# Reshaping a minibinder against a DUF4274 domain

An arginine in a loop of the target, a DUF4274 domain-containing protein from the PVC group, met both a leucine and a glutamate of the starting 72-residue minibinder. Such a side chain offers a positive tip for polar partners and a long stem for nonpolar ones. All structures and outcomes described here were computed, and experiments might show different effects on binding.

Target sequence: MLLGFGWCHLRSSREAIRVAKLSDIDQIEAEIDAADQKLWNEFRTSMEVSAESFIQWQLCESLNNENGLLTWCVSRNHRTSAVWEMLDWIVTHGPGSYGLFYCHDDEDARESTISGHHPPKDYDNVFRVHRLLHGELTELDDPFFGLVQGNIDPVHPYDRDDEE

Starting binder: HSEEEEEAEAIAQARRMLERVERGDDVDDVVAGVTEDKIVLLIRAVLAIDPDGPLGERLLMALIRRAKRFQQ

Structure prediction before any mutation:
């Protein structure tokens, strides 16, 4: 099961304004607005092409017209590429965007060492944080919940192993 | 006053303003002392330091708001 929620400010890079060395405040504001509106329209179009993606998302343009507040949630029985494709799109087309995707993927088969001298890192039993910042998507450890099984869900797989 | 000296001074001022925003000062208070003739220099300085980050964005938008007040 992939369960997650995220938010970001979907915003264009301000690098083009920096390079252009604009000095007219009205022109600077207009260029920011135009670049962000173009980015938001392209995002909506890209998500409409992927209509079967099963991502519930909302892009809110309120709050002083500087806000491209994008929120989304994912709840799927199995892994899907759709949310990662959306995040890759944002990294590529909106490198000025920043935000977080907080998720748990119980099909995350990345290696964990349950035995030996190292603490186990059980990726299918923890939440992961994915940070959008400066055109990068970075995976971080969750500082909040700890283990899903044994802390959040008290039913252990080992306890269910054999009723016989 | 060379252009380079003015840009360096604007960079230094923008860094100090970003530090205030980072520690939680009200961004409109941070820009309240900025004079009309320095607005564009500071906008350029903020964009040179942080064109894509949330602190740079907050300060950029506050500077634009202050510039609009001079036009009223």
């Amino acid at each position: 099961m992939l369960l997650g929620f995220g938010w970001c400010h979907l915003r264009s890079s301000r690098e083009a304004i920096r390079v252009a060395k604009l000095s007219d405040i009205d022109q600077i504001e207009a260029e920011i607005d135009a670049a962000d509106q173009k980015l938001w329209n392209e995002f909506r179009t890209s998500m409409e092409v992927s209509a079967e993606s099963f991502i519930q998302w909302q892009l809110c343009e309120s709050l002083n017209n500087e806000n491209g507040l994008l929120t989304w949630c994912v709840s799927r029985n199995h892994r899907t590429s759709a949310v990662w494709e959306m995040l890759d799109w944002i990294v590529t087309h909106g490198p000025g965007s920043y935000g977080l995707f907080y998720c748990h993927d119980d099909e995350d088969a990345r290696e964990s060492t349950i035995s030996g001298h190292h603490p186990p890192k059980d990726y299918d039993n923890v939440f992961r944080v994915h940070r959008l910042l400066h055109g990068e998507l970075t995976e971080l450890d969750d500082p909040f919940f700890g283990l899903v099984q044994g802390n959040i869900d008290p039913v252990h797989p080992y306890d269910r192993d054999d009723e016989e | 006053h060379s252009e380079e000296e003015e840009e360096a001074e604007a960079i230094a001022q923008a860094r100090r303003m970003l530090e205030r925003v980072e520690r939680g000062d009200d961004v409109d208070d941070v820009v309240a002392g900025v004079t009309e003739d320095k607005i564009v220099l500071l906008i350029r300085a903020v964009l040179a330091i942080d064109p894509d980050g949330p602190l740079g964005e907050r300060l950029l938008m506050a500077l634009i708001r202050r510039a609009k007040r001079f036009q009223q």

The binder engaged the target through its third and fourth helices and the loop between them. Each candidate carried changes to the binder and was compared with the reference, the best design up to that point.

## E to R at position 57, I to M at position 64

This candidate scored far below the reference. Binder E57, in helix 4, had formed salt bridges with target R11 and R14, whereas I64 had only grazed the target. No reliable pose emerged. Repulsion between arginines is a plausible cause, although the methionine may have contributed.

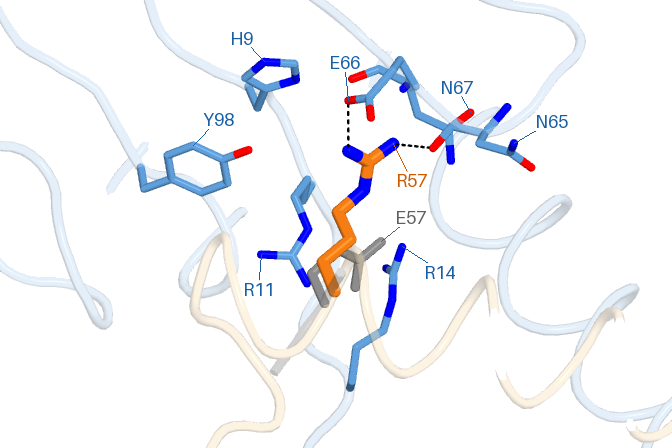
E to R at position 57 near target R11 and R14, with the old side chain gray, the new one orange and target residues blue. Here and below, any dashes link polar atoms that lie close in one sampled model; the text follows the consensus of the predictions, so the two can differ.

## R to V at position 44, D to Y at 52, E to D at 57

These changes were predicted to be strongly deleterious. Binder R44, in helix 3, had hydrogen-bonded to the backbone of target K21, and loop residue D52 to target R11 and S13. Valine has no side-chain donor, tyrosine is bulky and aspartate shortens the acid's reach, but without a credible pose these explanations remained tentative.

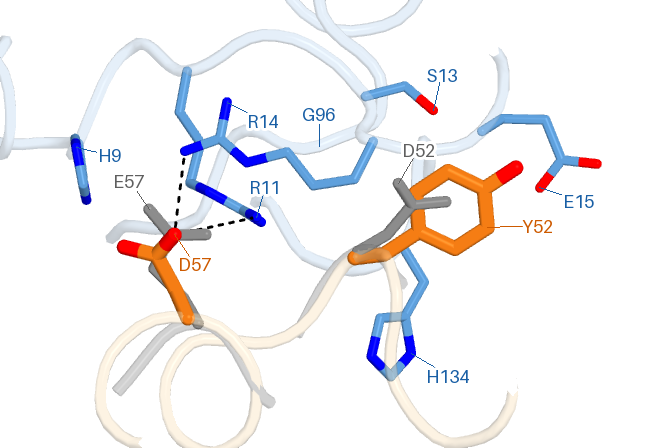
D to Y at position 52 and E to D at 57, with target R11, S13 and R14.

## E to V at position 57, Q to M at 71

The pair was predicted to be neutral and was not retained. Binder V57 lost the salt bridges but still lay against target R11. Near the end of helix 4, M71 rested on target L22, S23 and I25, where glutamine had made little contact. Either the salt bridges were dispensable or new packing offset their loss.

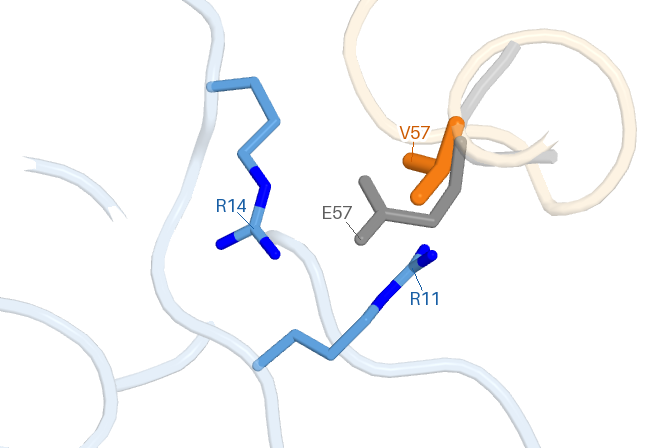
E to V at position 57, beside target R11 and R14.

## R to Q at position 44, L to K at 60

The candidate underperformed badly in silico, and its placement was uncertain. Glutamine could still donate a hydrogen bond, as binder R44 had. Lysine, however, put a positive charge in helix 4 where L60 had lightly touched target R14 and I32, probably an unwelcoming environment.

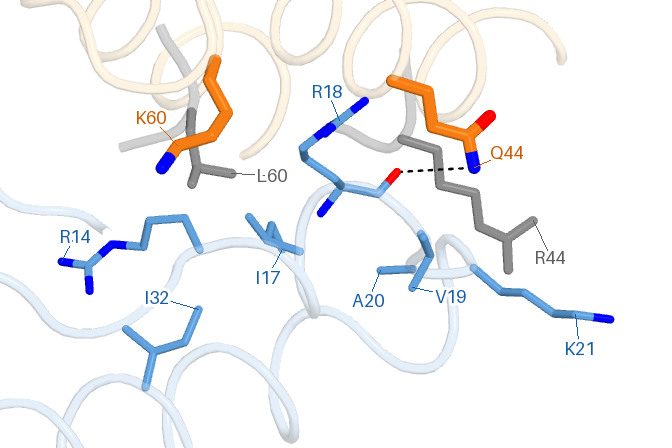
R to Q at position 44 and L to K at 60, with target R14, K21 and I32.

## P to H at position 54, A to L at 67

This combination ranked far worse and yielded no dependable complex. In helix 4, binder P54 had lain against target Y98, and A67 against target I25. Both replacements were larger and may have crowded those contacts.

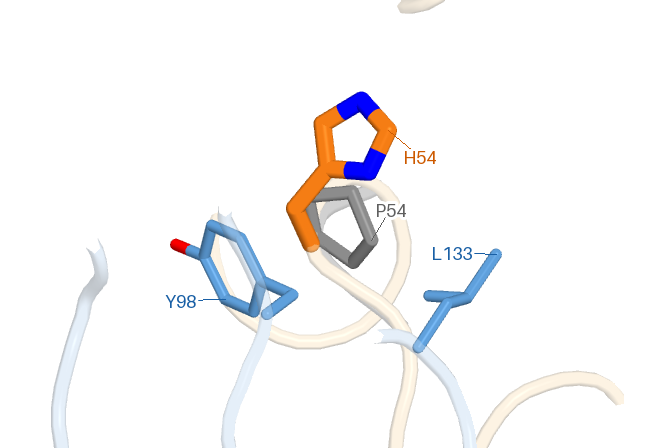
P to H at position 54, beside target Y98 and L133.

## G to H at position 53, L to Q at 60, Q to K at 71

A large drop below the reference followed, with no trustworthy pose. All three original residues had merely brushed the target, so their contacts explained little. Binder G53 may have allowed a loop conformation that histidine disfavored.

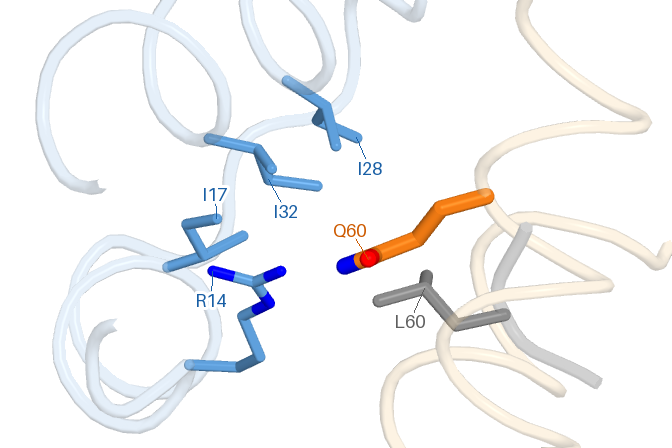
L to Q at position 60 near target R14 and I32, with the variant laid onto the earlier pose.

## P to V at position 51, P to N at 54, I to E at 64

The prediction was again strongly deleterious, and the binder could not be placed with confidence. Binder P51 had contacted target R11 and R14, and P54 target Y98. Removing both prolines may have loosened the loop region, while E64 brought an acid near target E29.

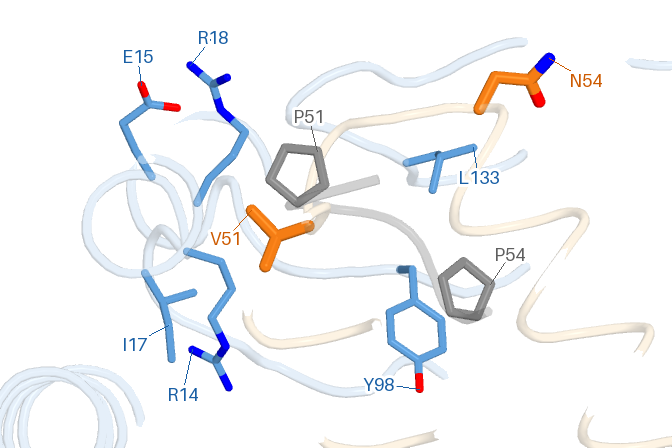
P to V at position 51 and P to N at 54, with target R14, Y98 and L133.

## R to Q at position 44, D to N at 52

This candidate outperformed the reference in silico and replaced it. Binder Q44 hydrogen-bonded to the backbone of target L22 instead of K21. Binder N52 lost the bond to target R11, kept that to S13 and lay against P95 and G96. Neutral amides apparently sufficed for these uncharged partners, though neither change was isolated. Q44's presence here also cast suspicion on K60 in the earlier pairing.

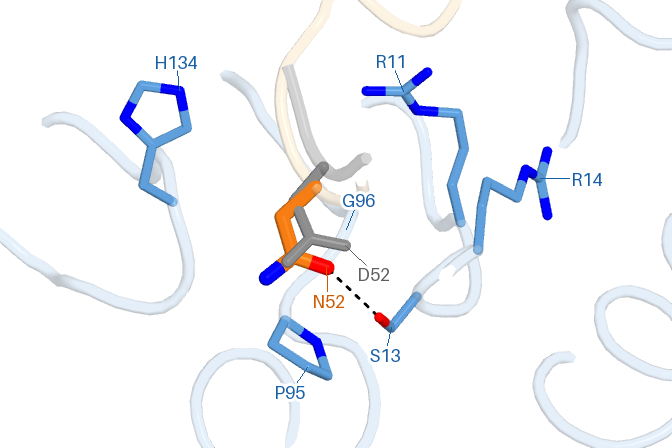
D to N at position 52, with target S13, P95 and G96.

## D to E at position 50, P to A at 54, L to Q at 60

These changes scored far below the new reference, leaving the pose unresolved. Binder loop residue D50 had only skimmed target H134, but P54 had rested on target Y98 and L133. Losing the proline ring, or making position 60 polar, may have eroded nonpolar packing.

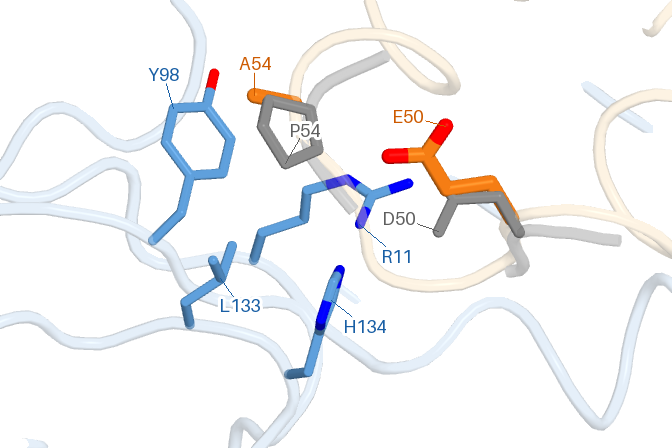
P to A at position 54 and D to E at 50, with target Y98, L133 and H134.

## E to P at position 3, D to E at 50, E to Y at 57

The set was predicted to be beneficial and became the reference. Binder Y57 exchanged salt bridges for packing against target R11 and R14, a fitting role for an aromatic ring among arginines. It was the likeliest contributor, though not tested alone: position 3, in helix 1, made no lasting target contact, and E50 remained marginal beside target H134.

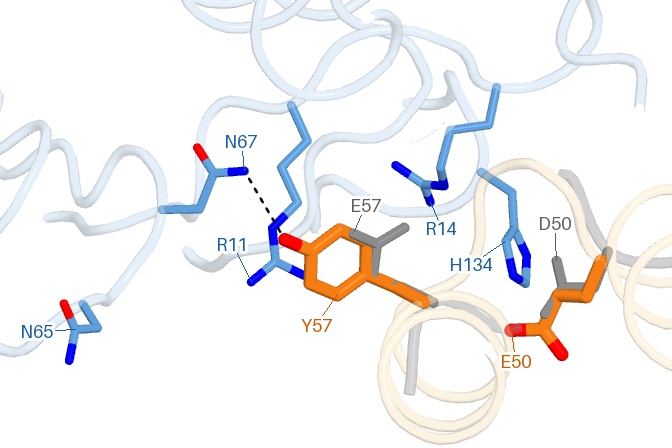
E to Y at position 57 and D to E at 50, with target R11, R14 and H134.

## L to V at position 47, E to D at 50, M to R at 61

The candidate ranked better, and all three changes were carried forward. In helix 4, binder M61 had only grazed target I32, whereas R61 formed a salt bridge with target D33. The restored D50 hydrogen-bonded through its backbone to target R14, and V47, in helix 3, preserved leucine's contact with target I17. Binder L60 also settled against target I32. The new charge pair may have helped, but its share was unknown.

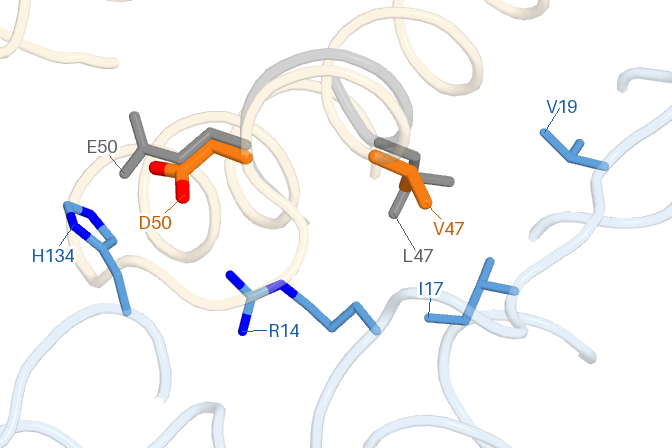
L to V at position 47 and E to D at 50, with target R14, I17 and H134.

## Q to R at position 13, A to G at 67, Q to L at 71

The result was neutral in silico, so the reference stood. Binder position 13, in helix 1, had no stable target contact. G67 gave up most of alanine's contact with target I25, while L71 traded a hydrogen bond to the backbone of target L22 for packing on L22 and S23. Gains and losses may have balanced.

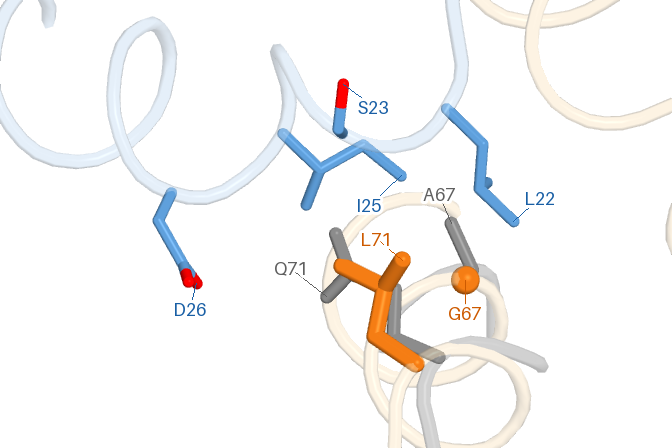
Q to L at position 71 and A to G at 67, with target L22, S23 and I25.

## Q to E at position 44, V to L at 47, L to M at 60

This candidate underperformed by a wide margin. The pose shifted, and binder positions 44, 47 and 60 lost their respective contacts with target V19, I17, and R14 and I32. Glutamate lacks the amide donor with which Q44 may have held the V19 backbone. Leucine at 47 had been tolerated earlier, making it a less likely cause.

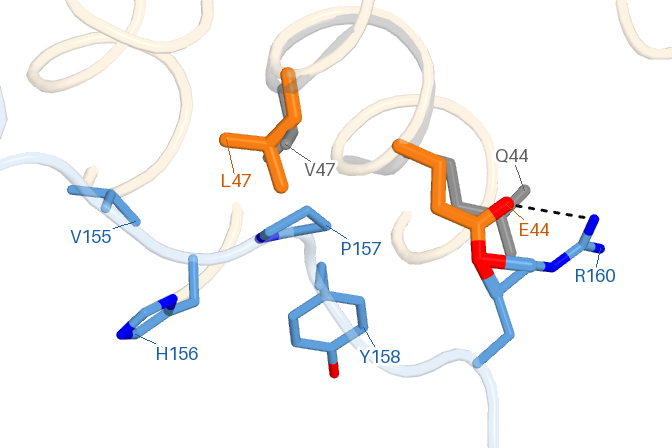
V to L at position 47 and Q to E at 44 near target V155 to Y158, with the old binder laid onto the new pose.

## D to G at position 50, N to Y at 52, L to Y at 60

The ranking was far worse, and no convincing pose was found. Binder D50 had bonded to target R14, N52 to S13, and L60 had fitted against R14 and I32. The tyrosines may have been too large, and glycine may have slackened the loop.

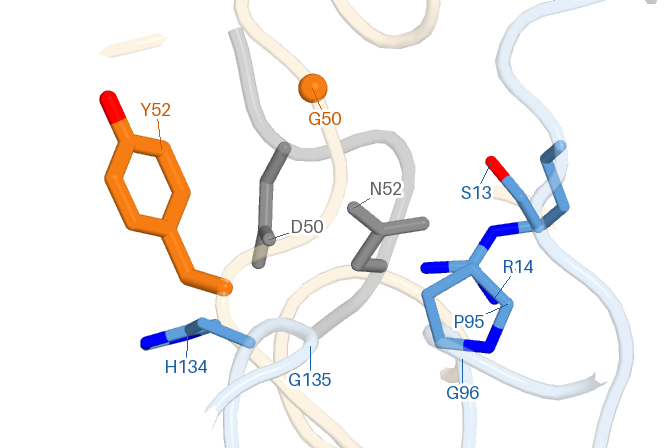
N to Y at position 52 and D to G at 50 near target S13, R14 and H134, with the variant laid onto the earlier pose.

## V to P at position 40, N to D at 52, K to G at 68

These changes were predicted to be highly deleterious, with no well-defined complex. Binder V40 had covered target V19 to L22, and K68 had paired with target E29. Proline and glycine could have destabilized helices 3 and 4, respectively. D52, present at the start, was a weaker suspect.

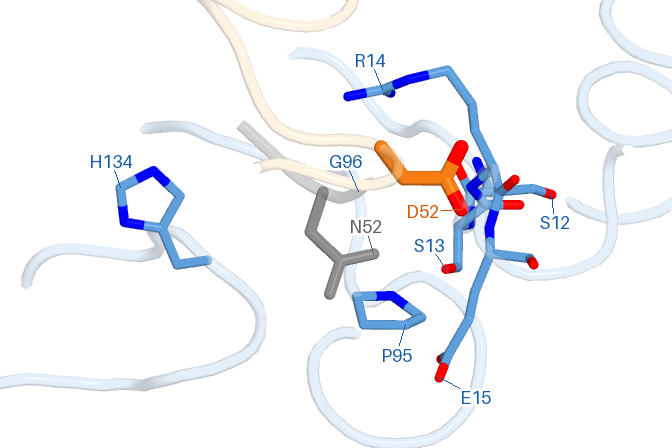
N to D at position 52 near target S13, P95 and H134, with the variant laid onto the earlier pose.

## V to I at position 40, Y to G at 57, R to Q at 61

The candidate scored far below the reference and adopted a shifted pose. Binder I40 touched target S23 instead of V19 to L22, G57 scarcely reached target R11, and Q61 lost the salt bridge to target D33. Removing the ring and the charge together probably outweighed the contacts gained elsewhere.

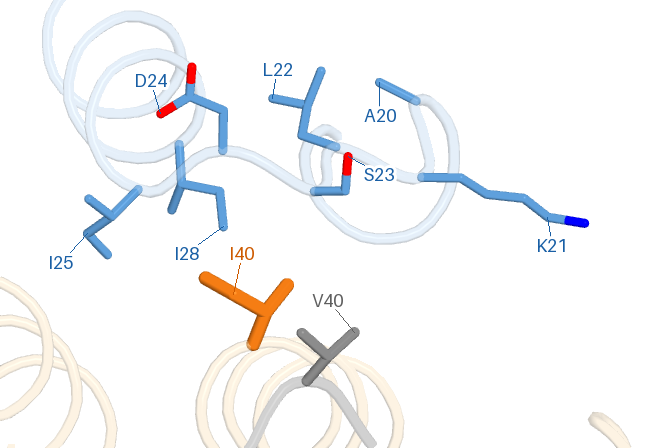
V to I at position 40, with target A20 to S23.

## The resulting design and the target's preferences

The best design was the reference established by the changes at positions 47, 50 and 61. It ranked far better than the start and had a confidently predicted interface. It differed from the start by P3, Q44, V47, N52, Y57 and R61.

Final binder: HSPEEEEAEAIAQARRMLERVERGDDVDDVVAGVTEDKIVLLIQAVVAIDPNGPLGYRLLRALIRRAKRFQQ

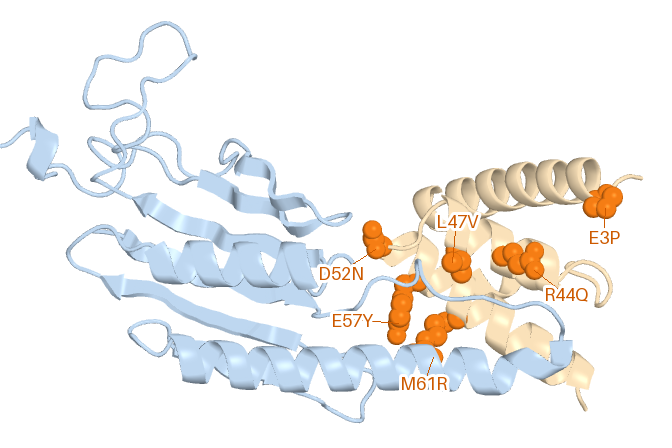
The final complex, with the target pale blue, the binder pale orange and side chains that differ from the start as orange spheres.

Although no change was tested alone, the predictions favored a compact binder loop at positions 50 to 53, with backbone bonds to target R14 and a small polar residue, N52, for target S13. In helix 4 they favored P54 against target Y98 and L133, an aromatic Y57 against R11 and R14, an aliphatic L60 against I32, and positive R61 and K68 opposite D33 and E29. In helix 3, aliphatic V40, I43 and V47 covered the target stretch from I17 to L22, with Q44 bonding to its backbone. Binder position 71 appeared tolerant of nonpolar replacements.

The predictions disfavored candidates that replaced P54 or L60, placed tyrosine at 52, arginine at 57 or an acid at 44, or combined proline at 40 with glycine at 68.